# Antibody mutations against a Corynebacterium cupin

The target is a cupin type-2 domain-containing protein from Corynebacterium.

Target sequence, possibly a single domain: MSFHDVIAAAPAPVDGDGPAVQRLQTADGVNLIAMRFRAGQSLPDHRAAHPILVQCMEGRVRFSVGDRTETLTPGRVAHLPSMVPHRVDADEDSVFLLSMLT

Starting heavy (HC) and light (LC) chains, each numbered sequentially: VH: QVQLQESGPGLVKPSETLSLTCTVSGGSIINTMISWIRQPPGKGLEWIGYIDWILDTSYNPSLKSRVTISVDTSKKQFSLKLSSVTAADTAVYYCARDYLGSIRNDDFIWGQGTMVTVSS VL: QSALTQPASVSGSPGQSITISCTGTSSDVGKLKYPSWYQQHPGKAPKFMIYDDNKRPSGVSNRFSGSKSGNTASLTISGLQAEDEADYYCSSFNKDYLIAFGGGTKLTVL

The two are predicted to dock like this:
Amino acid sequence: MSFHDVIAAAPAPVDGDGPAVQRLQTADGVNLIAMRFRAGQSLPDHRAAHPILVQCMEGRVRFSVGDRTETLTPGRVAHLPSMVPHRVDADEDSVFLLSMLT
Amino acid sequence: QVQLQESGPGLVKPSETLSLTCTVSGGSIINTMISWIRQPPGKGLEWIGYIDWILDTSYNPSLKSRVTISVDTSKKQFSLKLSSVTAADTAVYYCARDYLGSIRNDDFIWGQGTMVTVSS
Amino acid sequence: QSALTQPASVSGSPGQSITISCTGTSSDVGKLKYPSWYQQHPGKAPKFMIYDDNKRPSGVSNRFSGSKSGNTASLTISGLQAEDEADYYCSSFNKDYLIAFGGGTKLTVL
């Protein structure tokens, strides 16, 4: 069993175009990654080999797949199949949780 | 246009640590996977390990006890450290940007390589 | 020894087609996942030729094609030319994010 306080465990913000990234867990069936965005930072279009769940734990980010964009705030979860391109754009200072389903 | 350049000492003494950097220019390192690969003279390619944009690493099991790959995001530099080297570690060392992070065809690029000789 | 098996050498005449094979083992390391192919001329860095089984990066001739069947990936070069004389390597991921290269195949154009 593992327990994570994602907001507390998220790394300090960094300068530049993209977020600070901290791996919280590599475990049986899931990798957990916390990201801290300053408002205006982004992850440009990319893809992952595994399916993912994404959640905004604090703040507000836009999650885009093709022409579709969804706003993620606390209480919303997005699922994306493997190899589907996507991007993330932070509208506010945010804490974002990536769950990589391995 | 993204470019990769390896740098580091060309000569390393046995039992010491081989330390190389891969500097990325012409683009962001966000959403990238960088592999380190080596090639002994006259021999084939051997994968050493990678680091991806979410700071996940994976290492060749035959080297895992001696290898560390890391990144300095502010300098756009990836580092390879290989400890306790012997003459068997003499090779050309490459860094390469892999296709799993990027969706652009022209992001699949190798550095020019740097020769490292292990000799007393 | 490499977990991916390639023939040590192949040869062909200009204009012919040749195929280079890359076979993984049934073990975790040798299973083919997202096979890629690389061309290396003497003294040069390797160049991506095929990724994701059968896709070509921008600038790679359509004479190069990739395929996979079961645990074997294949690189086919049609219309063989003198400049195709090089070493060719396959690589693959497995489910544990381990990457392996094949031992390489020297292509000679006669």

All structures and outcomes here are computed predictions, and binding has not been measured.

## LC D52→E + LC Y97→W

Q: How does this candidate compare with the start?

A: It ranks about the same and is not kept. In CDR-L2, the longer E52 preserves the salt bridge to target R47. In CDR-L3, W97 trades target H50 for A49, S82 and M83, hydrogen bonding to S82, with no apparent net gain.

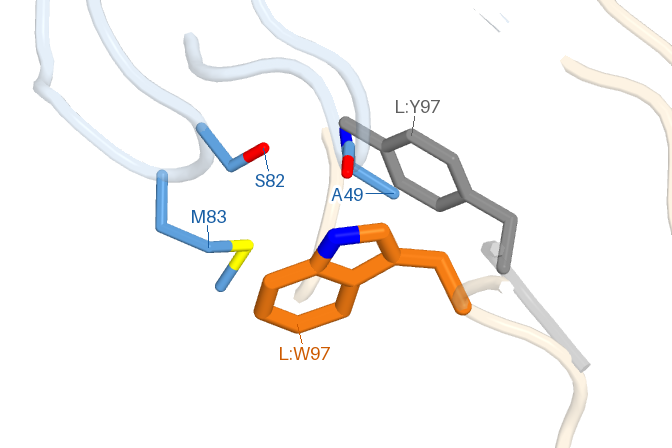
LC Y97→W beside target A49, S82 and M83, with the old side chain gray, the new one orange and the target's residues blue. Here and below, any dashes link polar atoms that lie close in one sampled model; the text goes by what most predictions agree on, which may be fewer bonds.

## HC I30→R + HC G101→R

Q: What do arginines in CDR-H1 and CDR-H3 do?

A: They are predicted to be tolerated, leaving the start as the running best. Both replace marginal contacts: R30 rests against target G18, while R101 meets target R47 and A49 and hydrogen bonds to the R47 backbone. HC N31 loses its bond to the target P44 backbone, perhaps offsetting these gains.

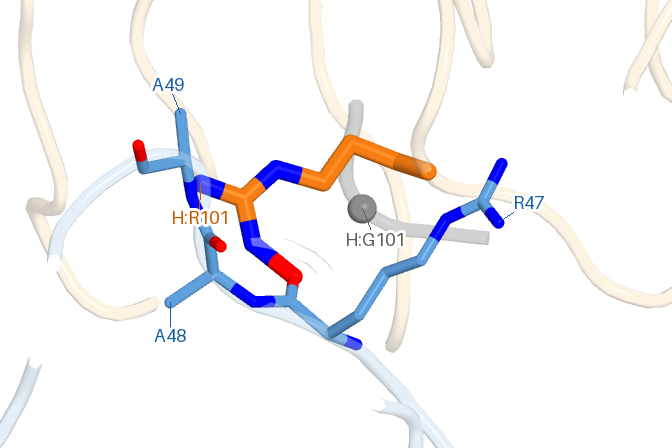
HC G101→R with target R47, A48 and A49.

## HC W53→H

Q: Does a smaller ring in CDR-H2 matter?

A: The ranking hardly moves, and the start stays. W53 lies against target L43, whereas H53 finds no lasting partner, so that hydrophobic contact seems dispensable at this stage.

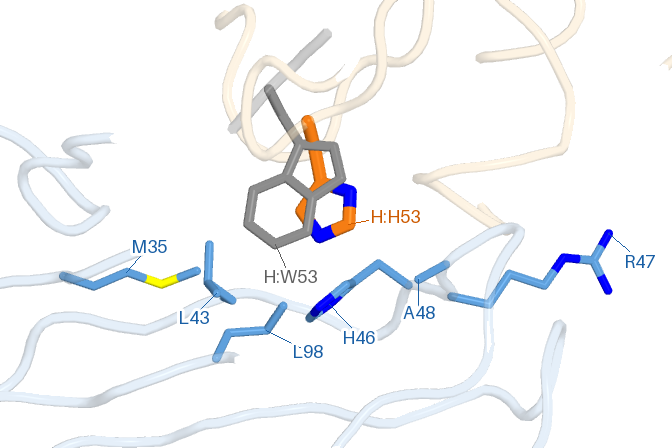
HC W53→H near target M35, L43, H46 and L98.

## HC L100→I + HC G101→A

Q: How do these neighboring CDR-H3 mutations fare?

A: The candidate ranks better and becomes the running best. The old residues only graze the target. Now both hydrogen bond through their backbones to target R47, and I100 contacts target M83. A branched side chain and the removal of a flexible glycine may steady the loop, though their effects cannot be separated.

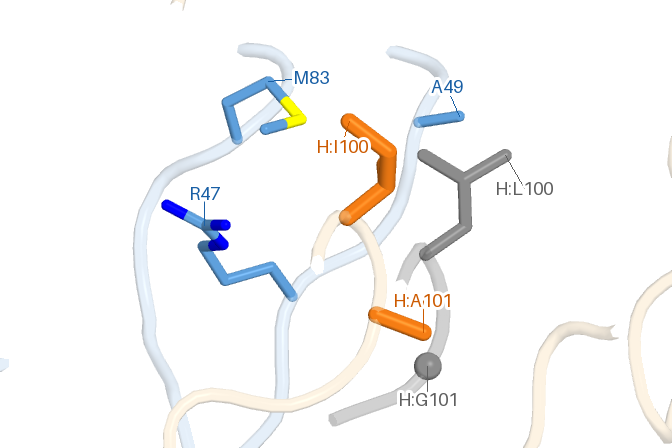
HC L100→I + HC G101→A with target R47, A49 and M83.

## HC A101→D + LC Y97→Q

Q: What follows from these polar replacements?

A: They are predicted to be damaging and are dropped. D101 loses the backbone bond to target R47 and brushes target D45, where like charges may repel. Q97 only skims target A49 and H50, which tyrosine covers. HC I103 also loses target R47 and P85.

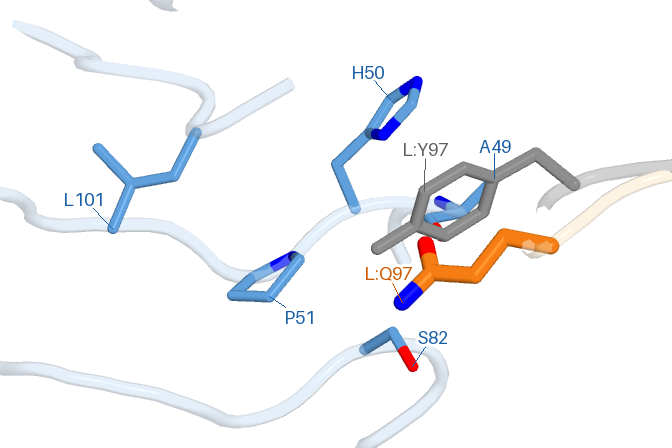
LC Y97→Q with target A49, H50, P51 and S82.

## HC I103→L + LC D52→E

Q: How does this conservative pair rank?

A: Worse, so the running best stands. L103 still meets target D45, R47 and P85, and E52 keeps the salt bridge. Although LC Y97 gains contacts, HC N31 and A101 lose their bonds to target H46 and R47 respectively, and HC I54 leaves target M100. Small shape changes may shift the wider fit.

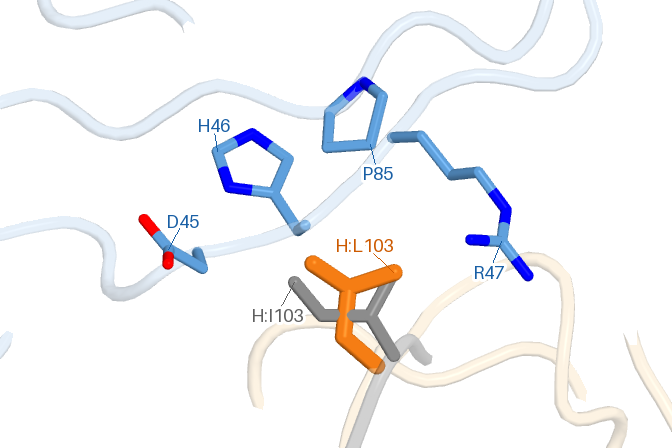
HC I103→L with target D45, H46, R47 and P85.

## HC D56→N + HC I100→R

Q: What happens when the heavy chain becomes more positive?

A: The candidate ranks worse and is set aside. In CDR-H2, N56 hydrogen bonds to target N31 instead of H50, while R100 retains isoleucine's contacts. HC I54 moves from target M100 to V21, and HC Y50 gains a bond to target H50. These exchanges do not clearly explain the decline.

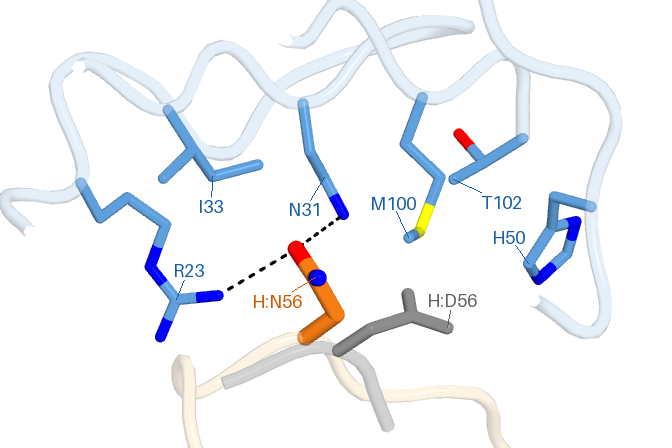
HC D56→N with target N31, H50 and M100.

## LC D52→Y + LC Y97→N

Q: What is predicted for this light-chain pair?

A: It is damaging in the model and is not kept. Y52 touches target R47 but cannot form a salt bridge. N97 replaces ring contacts with hydrogen bonds to target S82 and the A49 backbone. HC I100 and A101 both lose their bonds to R47, suggesting that new bonds elsewhere do not make up for releasing this arginine.

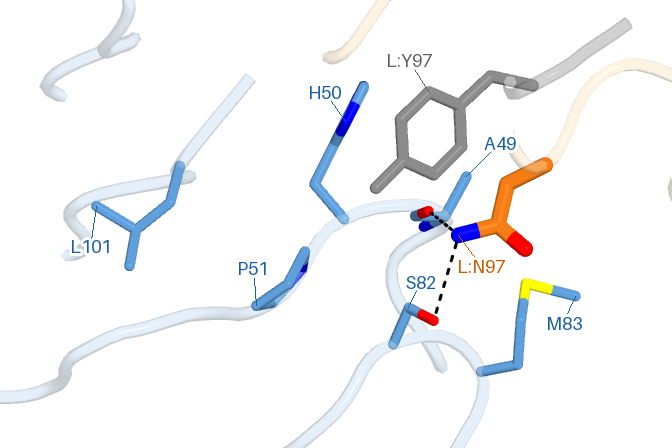
LC Y97→N with target A49, H50 and S82.

## HC I30→M + HC Y50→R

Q: Do these flexible side chains change the ranking?

A: It stays about level, and the running best is unchanged. M30 keeps target G18 and adds L43, while R50 in CDR-H2, like the tyrosine, scarcely reaches target A49. HC L55 loses target R23. Both mutated positions appear peripheral.

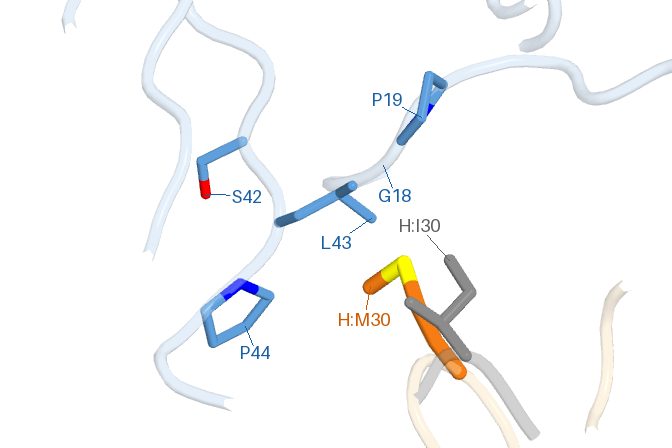
HC I30→M with target G18, P19 and L43.

## HC N31→G + HC Y99→K + LC Y34→T + LC Y97→G

Q: How does a candidate with these smaller or nonaromatic residues fare?

A: It ranks worse and is discarded. G31 loses the bonds to target P44 and H46, K99 loses the backbone bond to target R47, and G97 leaves target H50. T34 in CDR-L1 keeps target M83 and adds R47, but HC A101 and I103 let go of R47. No single mutation can be blamed.

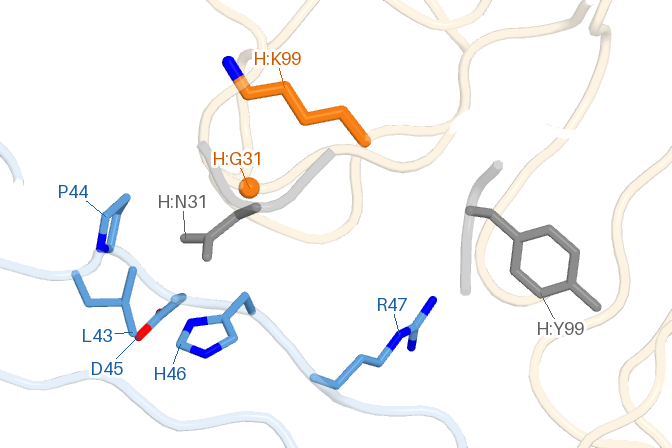
HC N31→G + HC Y99→K with target P44, D45, H46 and R47.

## HC N31→A

Q: What does alanine alone do here in CDR-H1?

A: It is predicted to be advantageous, giving a new running best. Asparagine's hydrogen bonds to target H46 and the P44 backbone give way to nonpolar contact with both. HC R104 also reaches target P44 and bonds to the D45 backbone. A methyl group may fit this spot better than an amide, while offering contact that glycine cannot.

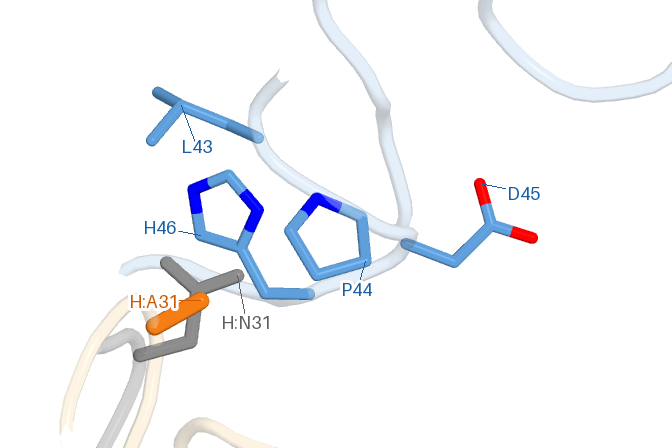
HC N31→A with target P44, D45 and H46.

## HC A101→T

Q: How does threonine compare with alanine in CDR-H3?

A: The effect is predicted to be neutral, so alanine stays. The bond to target R47 persists, and because it joins backbone to backbone, it needs nothing from the added hydroxyl.

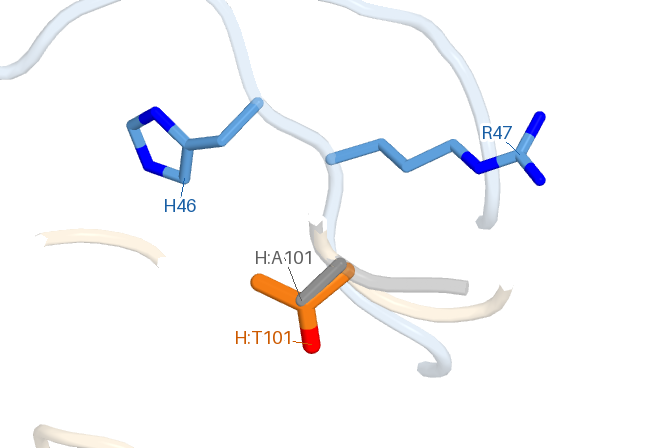
HC A101→T with target H46 and R47.

## HC I54→T + HC L55→R + HC I103→Y + LC Y97→H

Q: What comes of changing these loops together?

A: The candidate ranks better and takes over as the running best. In CDR-H2, T54 keeps target I33 and M100 and adds a backbone bond to target R23, from which R55 largely withdraws. Y103 exchanges target D45 for H46, retaining R47 and P85. H97 keeps a ring against target A49 and H50 and also bonds to the A49 backbone. The credit belongs to the set.

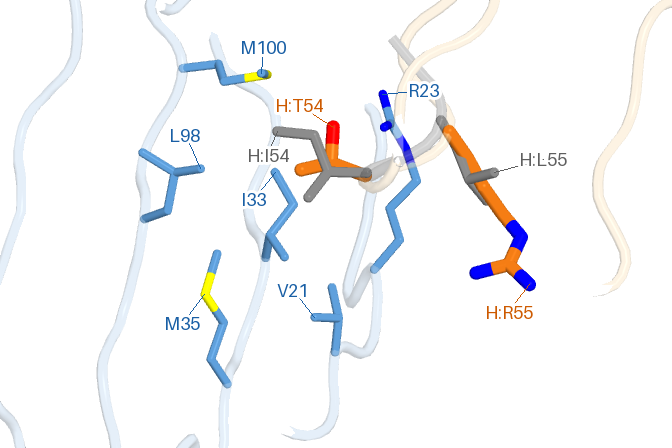
HC I54→T + HC L55→R with target R23, I33 and M100.

## HC R55→G + HC Y103→L

Q: How does trimming these side chains turn out?

A: It is predicted to be advantageous, and both mutations carry forward. G55 has as little contact with target R23 as arginine does, but may relieve charge repulsion. L103 adds target D45 to H46, R47 and P85, although HC R104 and LC F93 lose contacts. Leucine at 103 also appears in an earlier, worse-ranking pair, so its value may depend on its surroundings.

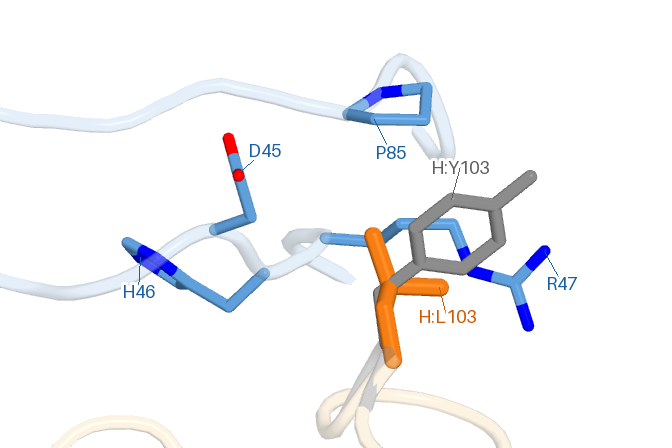
HC Y103→L with target D45, H46, R47 and P85.

## HC T54→E

Q: What does an acid at this CDR-H2 position do?

A: It ranks far worse and is not kept. E54 retains target I33 and gains a backbone bond to target R23, so the contacts alone do not explain the drop. A charge may be costly beside this hydrophobic strand, where isoleucine and threonine are both accommodated.

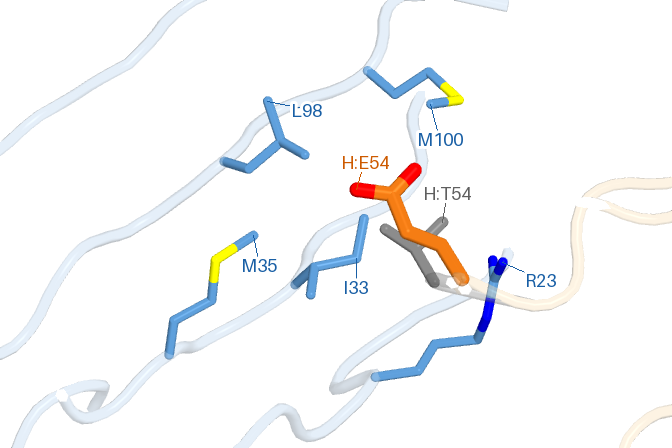
HC T54→E with target R23, I33, M35 and M100.

## The overall best and what the target favors

The best design carries HC N31→A + HC I54→T + HC L55→G + HC L100→I + HC G101→A + HC I103→L + LC Y97→H. It ranks far better than the start, with a confidently predicted interface.

Final sequence: VH: QVQLQESGPGLVKPSETLSLTCTVSGGSIIATMISWIRQPPGKGLEWIGYIDWTGDTSYNPSLKSRVTISVDTSKKQFSLKLSSVTAADTAVYYCARDYIASLRNDDFIWGQGTMVTVSS VL: QSALTQPASVSGSPGQSITISCTGTSSDVGKLKYPSWYQQHPGKAPKFMIYDDNKRPSGVSNRFSGSKSGNTASLTISGLQAEDEADYYCSSFNKDHLIAFGGGTKLTVL

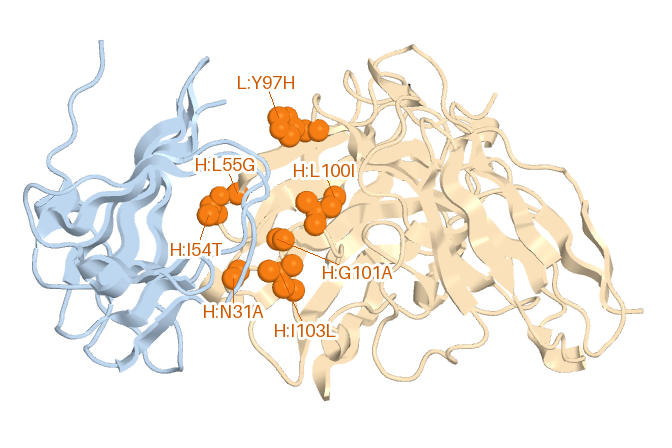
The final complex, with the target pale blue, the binder pale orange and side chains that differ from the start as orange spheres.

The predictions favor surrounding target R47 with backbone hydrogen bonds from HC Y99, I100 and A101, an acid at LC 52 and a hydrophobic side chain at HC 103. Nearby, alanine at HC 31 suits target P44 and H46. HC I100, LC Y34 and LC F93 cover target M83, and a ring at LC 97, here histidine, meets target A49 and H50.

On the target's strands, the favored design places HC W53 against V21, M35 and L43, and a compact, uncharged HC T54 against I33. HC D56 hydrogen bonds to target N31 and H50.

Above all, the predictions argue against glutamate at HC 54. Less certainly, since these mutations come in combinations, they disfavor aspartate at HC 101, removing the acid at LC 52 or HC 56, and losing the ring at LC 97.